The target was a putative TetR-family transcriptional regulator from Microthrixaceae.

Target sequence: MAESATSKRERKKQATHLAITEAAWELFADHGYDATTVDDIAAAAEVSQRTFFRYFDSKEAVLFGAWRDEFDELARRMRERPVGEPPMAAMHEALISLAGYYKRQRAVRIQRARLVATSPNVGRYQQVTISPAFQAMLTDALAHRLGVDPTDDLRPALYAAVGMAVVRTATDRWLVDPDRLDLAQLVHAGFAALPGPTS

Starting nanobody, numbered sequentially along the chain: QVQLVESGGRLVQTGGSLRLSCAASGDLSDVRFLGWFRQAPGKEREFVAAISWKRGFTYYADSVAGRFTISRDNAKNTVALQMNSLKPEDTAIYYCAAYVRRGGEIEVGYWGQGTQVTVSS

All structures and binding outcomes described here were predicted by computation, and none was measured.

## Trial 1: I106L

With I106L, in CDR3 of the binder, predicted affinity increased. Isoleucine had rested against target A15, whereas leucine met A19, and the nanobody shifted on the target. Binder Y99 reached target L18, and binder R55 left W25 to contact E26 and form a salt bridge with D30, while a little packing was lost elsewhere. The benefit may have come from this repositioning as much as from the leucine itself. The variant became the parent, the design on which the next change was made.

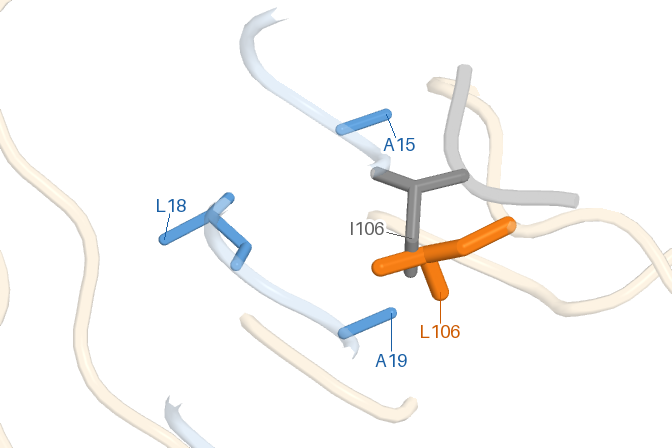
I106L beside target A15, L18 and A19, with the old side chain in gray, the new one in orange and target residues in blue. The close-ups each come from a single predicted structure, whose polar contacts are dashed; the text goes by what most predictions agree on, which may be fewer bonds.

## Trial 2: Y99I

The CDR3 change Y99I was computed to be strongly unfavorable. In the parent, the tyrosine lay across A15 and L18 on a target helix, but with isoleucine the complex could not be modelled reliably. A shorter, branched side chain probably could not cover the same surface as the ring. Y99 was retained.

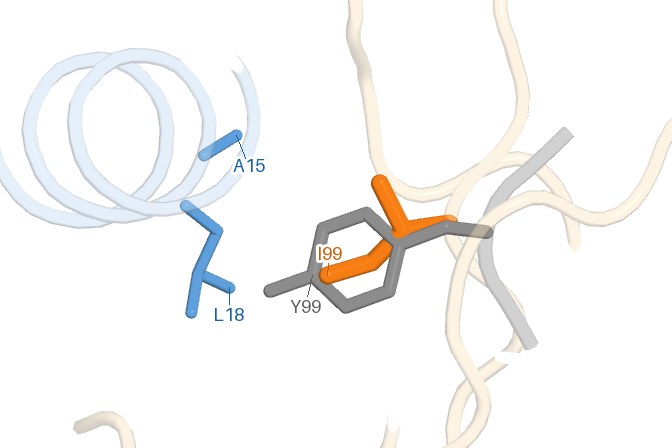
Y99I with target A15 and L18.

## Trial 3: L106V

The modelled interface deteriorated when L106V was made in CDR3. Leucine had touched target A19, and the valine variant had no dependable placement. Valine and isoleucine both branch next to the backbone and both fared worse than leucine, which suggests that this site suited bulk carried farther out. The parent kept L106.

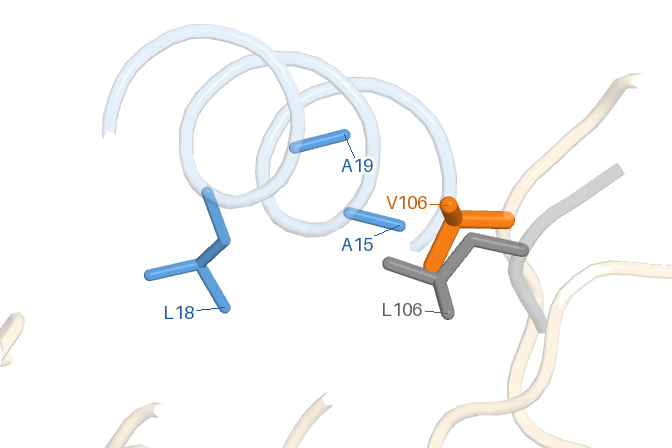
L106V near target A15, L18 and A19.

## Trial 4: S52Y

S52Y, in CDR2, was predicted to be beneficial. Serine had only grazed target E22, whereas tyrosine packed against E22 and E26 and made a hydrogen bond to E26. Elsewhere, binder R101 gained a salt bridge with E22, and binder F57 and Y59 picked up target Q111 and H17, respectively. Glutamate offers a short hydrocarbon stem as well as a charge, and the larger side chain plausibly helped by filling the space beside it. S52Y joined I106L in the parent.

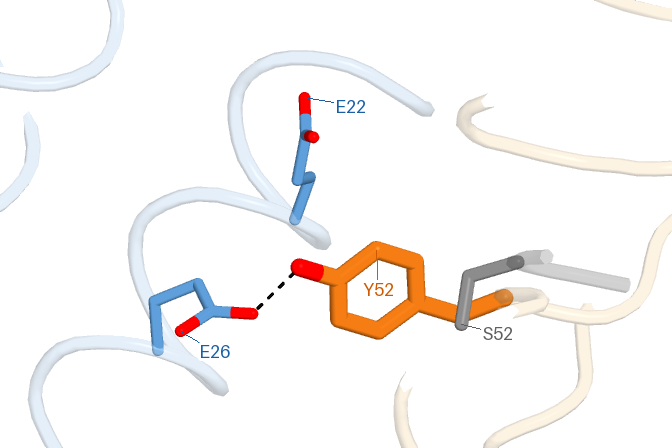
S52Y with target E22 and E26.

## Trial 5: A50M

Predicted affinity decreased sharply with the CDR2 change A50M. The alanine methyl group had sat against target L18, and no trustworthy pose emerged with methionine. Since even alanine reached the target, there was probably little room for a longer side chain, however hydrophobic. The change was discarded.

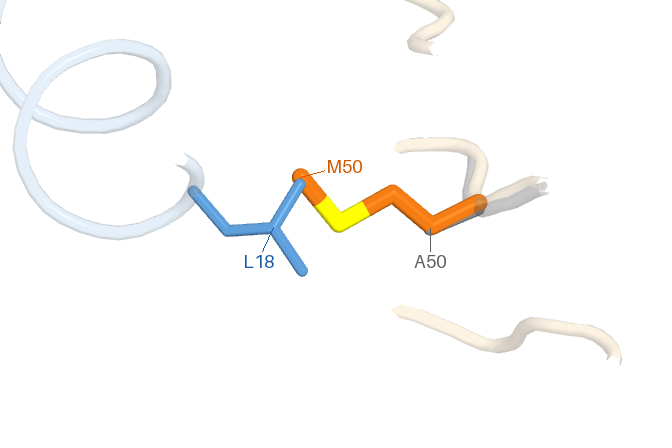
A50M laid onto the parent's pose, next to target L18.

## Trial 6: R55E

The charge reversal R55E in CDR2 was computed to be unfavorable. Arginine had contacted target E26 and A29 and formed salt bridges with E26 and D30, while glutamate held no consistent contact. Binder K54 also lost its packing and salt bridge with E26, and binder Y52 no longer packed against that residue. A few new contacts, including a hydrogen bond from Y52 to target E22, did not compensate. The likely cost was the loss of arginine's pairing with an acidic patch, perhaps compounded by repulsion. R55 stayed.

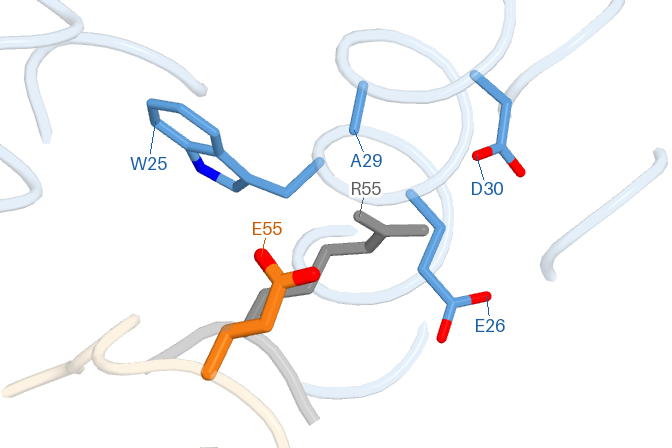
R55E among target W25, E26, A29 and D30.

## Trial 7: R101L

In CDR3, R101L was predicted to be highly deleterious. The parent's arginine formed a salt bridge with target E22, and the leucine variant could not be positioned with confidence. A nonpolar side chain has no way to pair with a carboxylate, which may explain the loss. The parent was unchanged.

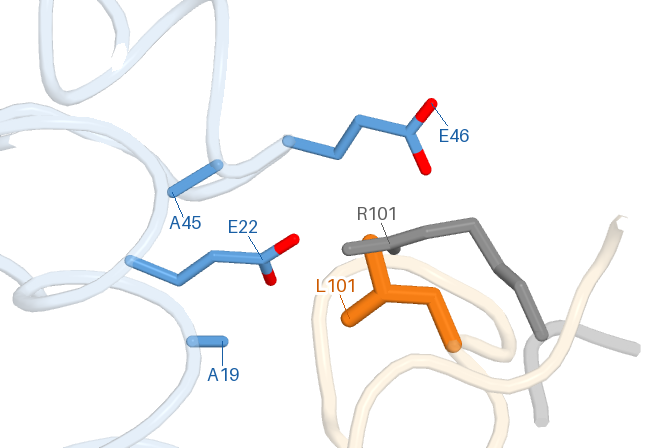
R101L with target A19, E22, A45 and E46.

## Trial 8: F57I

The modelled interface improved with F57I in CDR2. Phenylalanine had touched W25, V108 and Q111 of the target. Isoleucine kept only W25, which binder R55 now contacted as well. The smaller side chain may have let the loop settle around the tryptophan, although the contacts alone did not clearly explain the gain. F57I was carried forward with S52Y/I106L.

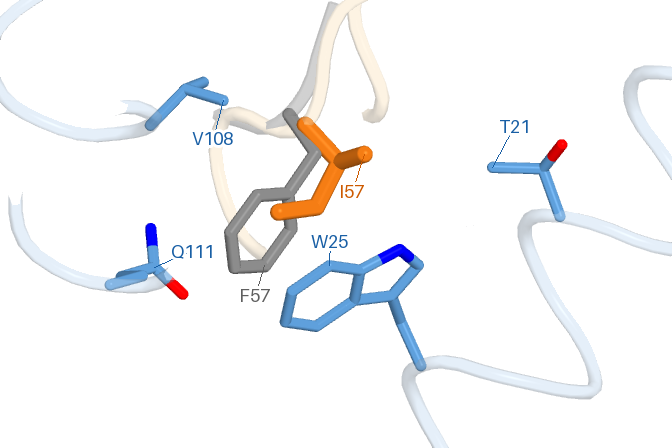
F57I beside target T21, W25, V108 and Q111.

## Trial 9: R55Y

R55Y, in CDR2, brought a large decrease in predicted affinity and was not kept. In this parent, arginine lay against target W25 and E26 and formed a salt bridge with E26. Tyrosine preserved the packing and added A29, but lost the salt bridge. Together with R55E, this suggested that positive charge mattered here and that extra packing could not replace it. The contacts did not reveal why tyrosine cost more than glutamate had in an earlier parent.

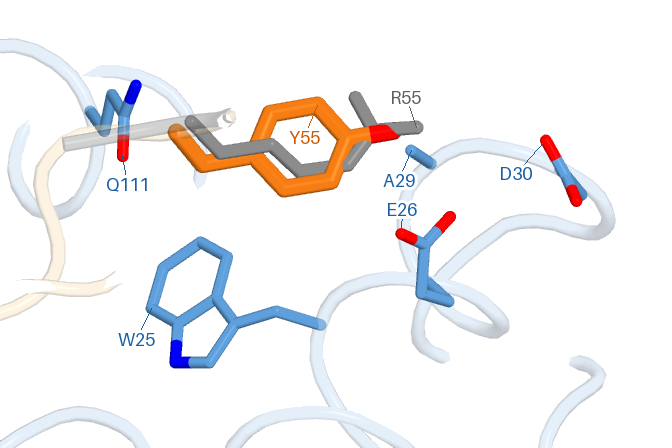
R55Y with target W25, E26, A29, D30 and Q111.

## Trial 10: F33S

With F33S in CDR1, the modelled interface deteriorated severely. The phenyl ring had spanned target L18 and E22, one helical turn apart, and its replacement left the binding mode uncertain. Small, polar serine presumably left that stretch of helix uncovered. The parent kept F33.

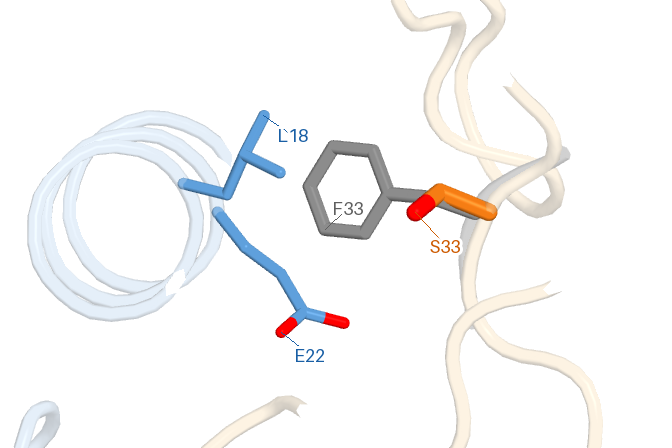
F33S next to target L18 and E22.

## Trial 11: Y59V

The CDR2 change Y59V was computed to be favorable. Tyrosine had contacted target H17 and L18, and valine held on to L18 while exchanging H17 for T21. A compact nonpolar side chain may have fitted the methyl groups of leucine and threonine better than the long aromatic one did. The parent became S52Y/F57I/Y59V/I106L.

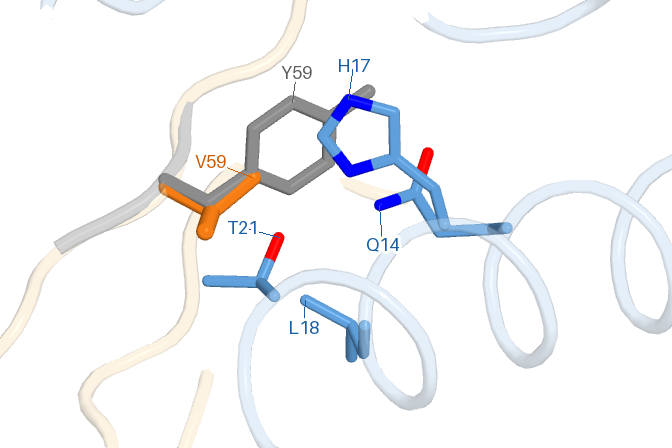
Y59V near target Q14, H17, L18 and T21.

## Trial 12: Y99R

Y99R in CDR3 was predicted to be strongly deleterious. Tyrosine had been resting on target L18, and the arginine variant yielded no credible arrangement of the two proteins. A flexible, charged side chain is generally a poor partner for leucine. Because hydrophobic isoleucine had also fared badly, the flat ring was probably what this site favored. Y99 remained.

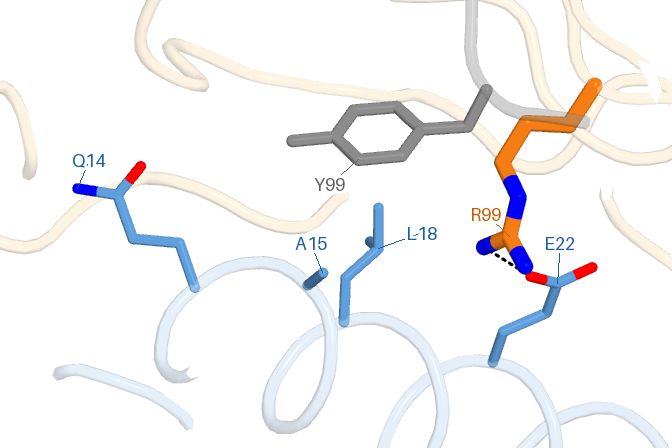
Y99R with target Q14, A15, L18 and E22.

## Trial 13: F33R

Predicted affinity decreased steeply with F33R in CDR1. Phenylalanine had covered target L18 and E22. Arginine could in principle pair with that glutamate, yet the variant had no reliable pose. As with serine, the likely problem was the loss of a nonpolar ring against L18, which a nearby opposite charge did not offset. The change was dropped.

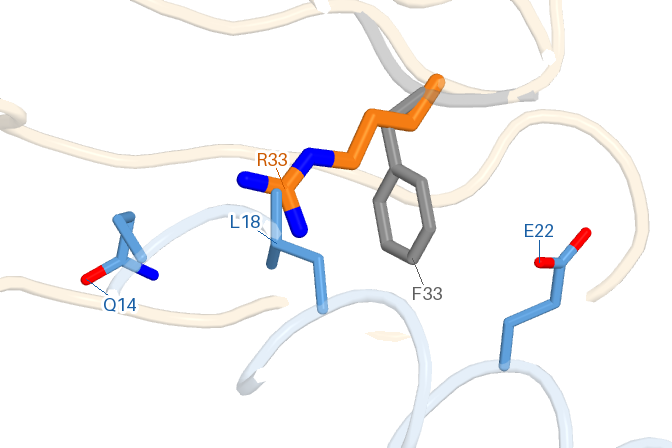
F33R laid onto the parent's pose, with target Q14, L18 and E22.

## Trial 14: R101N

R101N, in CDR3, was computed to be very unfavorable. It removed the arginine that paired with target E22, and the nanobody's position became uncertain. Asparagine can form hydrogen bonds, but it is short and neutral. Taken with R101L, the result pointed to a need for arginine's charge, its reach or both. The parent retained R101.

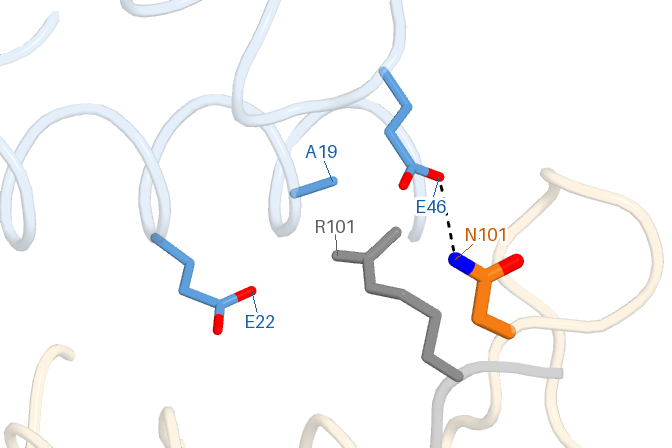
R101N beside target A19, E22 and E46.

## Trial 15: Y52L

The CDR2 change Y52L was predicted to be roughly neutral. Leucine still leaned on target E22 but gave up tyrosine's packing and hydrogen bond with E26, and binder K54 also stopped packing against E26. These losses cost little, so the earlier gain over serine probably owed more to bulk against E22 than to the hydrogen bond. With no clear advantage for leucine, Y52 stayed.

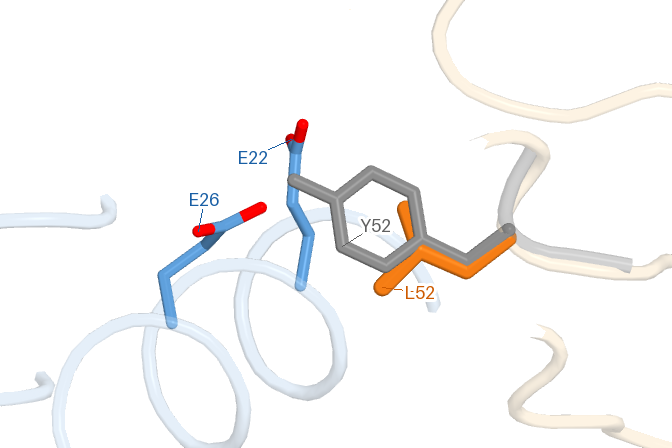
Y52L with target E22 and E26.

## Trial 16: V108Y

The modelled interface deteriorated greatly with V108Y in the binder's CDR3. Valine had made only glancing contact with target R11, and the tyrosine variant could not be placed convincingly. The ring may have crowded the interface or disturbed the loop, but so slight a contact did not establish the cause. The valine was kept.

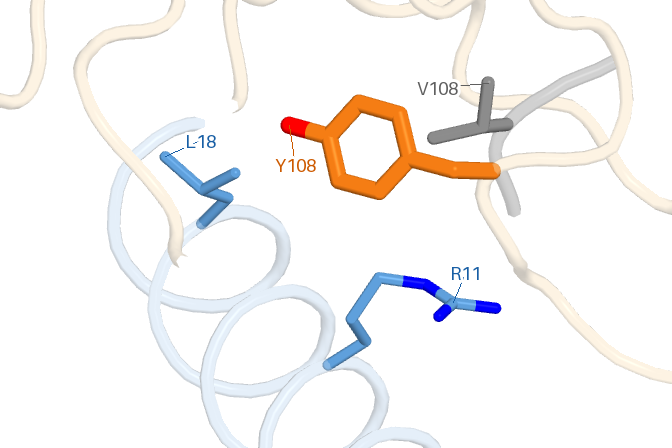
Binder V108Y near target R11 and L18.

## The final design and the target's preferences

The best design was S52Y/F57I/Y59V/I106L. Its predicted affinity was far above that of the starting nanobody, and its interface was modelled with confidence.

Final sequence: QVQLVESGGRLVQTGGSLRLSCAASGDLSDVRFLGWFRQAPGKEREFVAAIYWKRGITVYADSVAGRFTISRDNAKNTVALQMNSLKPEDTAIYYCAAYVRRGGELEVGYWGQGTQVTVSS

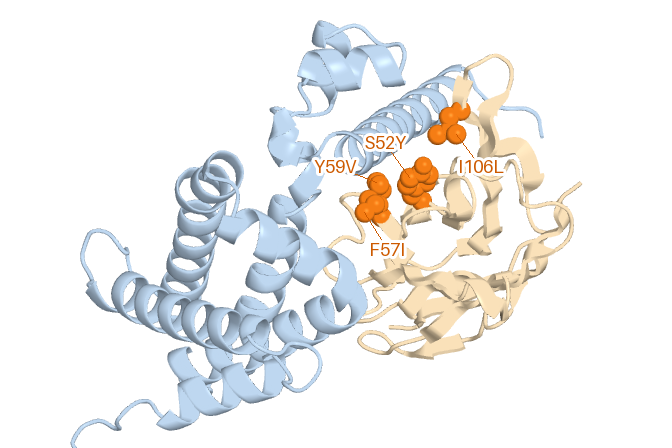
The whole final complex, with the target in pale blue, the binder in pale orange and the side chains changed by S52Y/F57I/Y59V/I106L as orange spheres.

In the final model, binder F33, A50, V59, Y99 and L106 surrounded target L18. Farther along the helix, binder R32 and R101 formed salt bridges with target E22, and binder K54 and R55 did so with E26. The framework also took part. Its F37 and W111 met target R11, F47 met Q14, and residues including Y60, T69 and K87 reached target Q105, R104 and E73, respectively. No trial changed these framework positions, so their importance remained unknown.

The predictions favored a closely fitted nonpolar cover for target L18 and its neighbors, with aromatic rings at binder positions 33 and 99, a small residue at 50 and leucine at 106. At binder positions 57 and 59, compact branched side chains were preferred to the original aromatics. Facing the acidic patch at target E22 and E26, the predictions favored arginine at binder positions 55 and 101, and a side chain at 52 large enough to pack against E22, whether tyrosine or leucine. They argued against replacing the rings at 33 and 99, removing the positive charge at 55 or 101, shortening 106 to valine, or adding bulk at binder positions 50 and 108.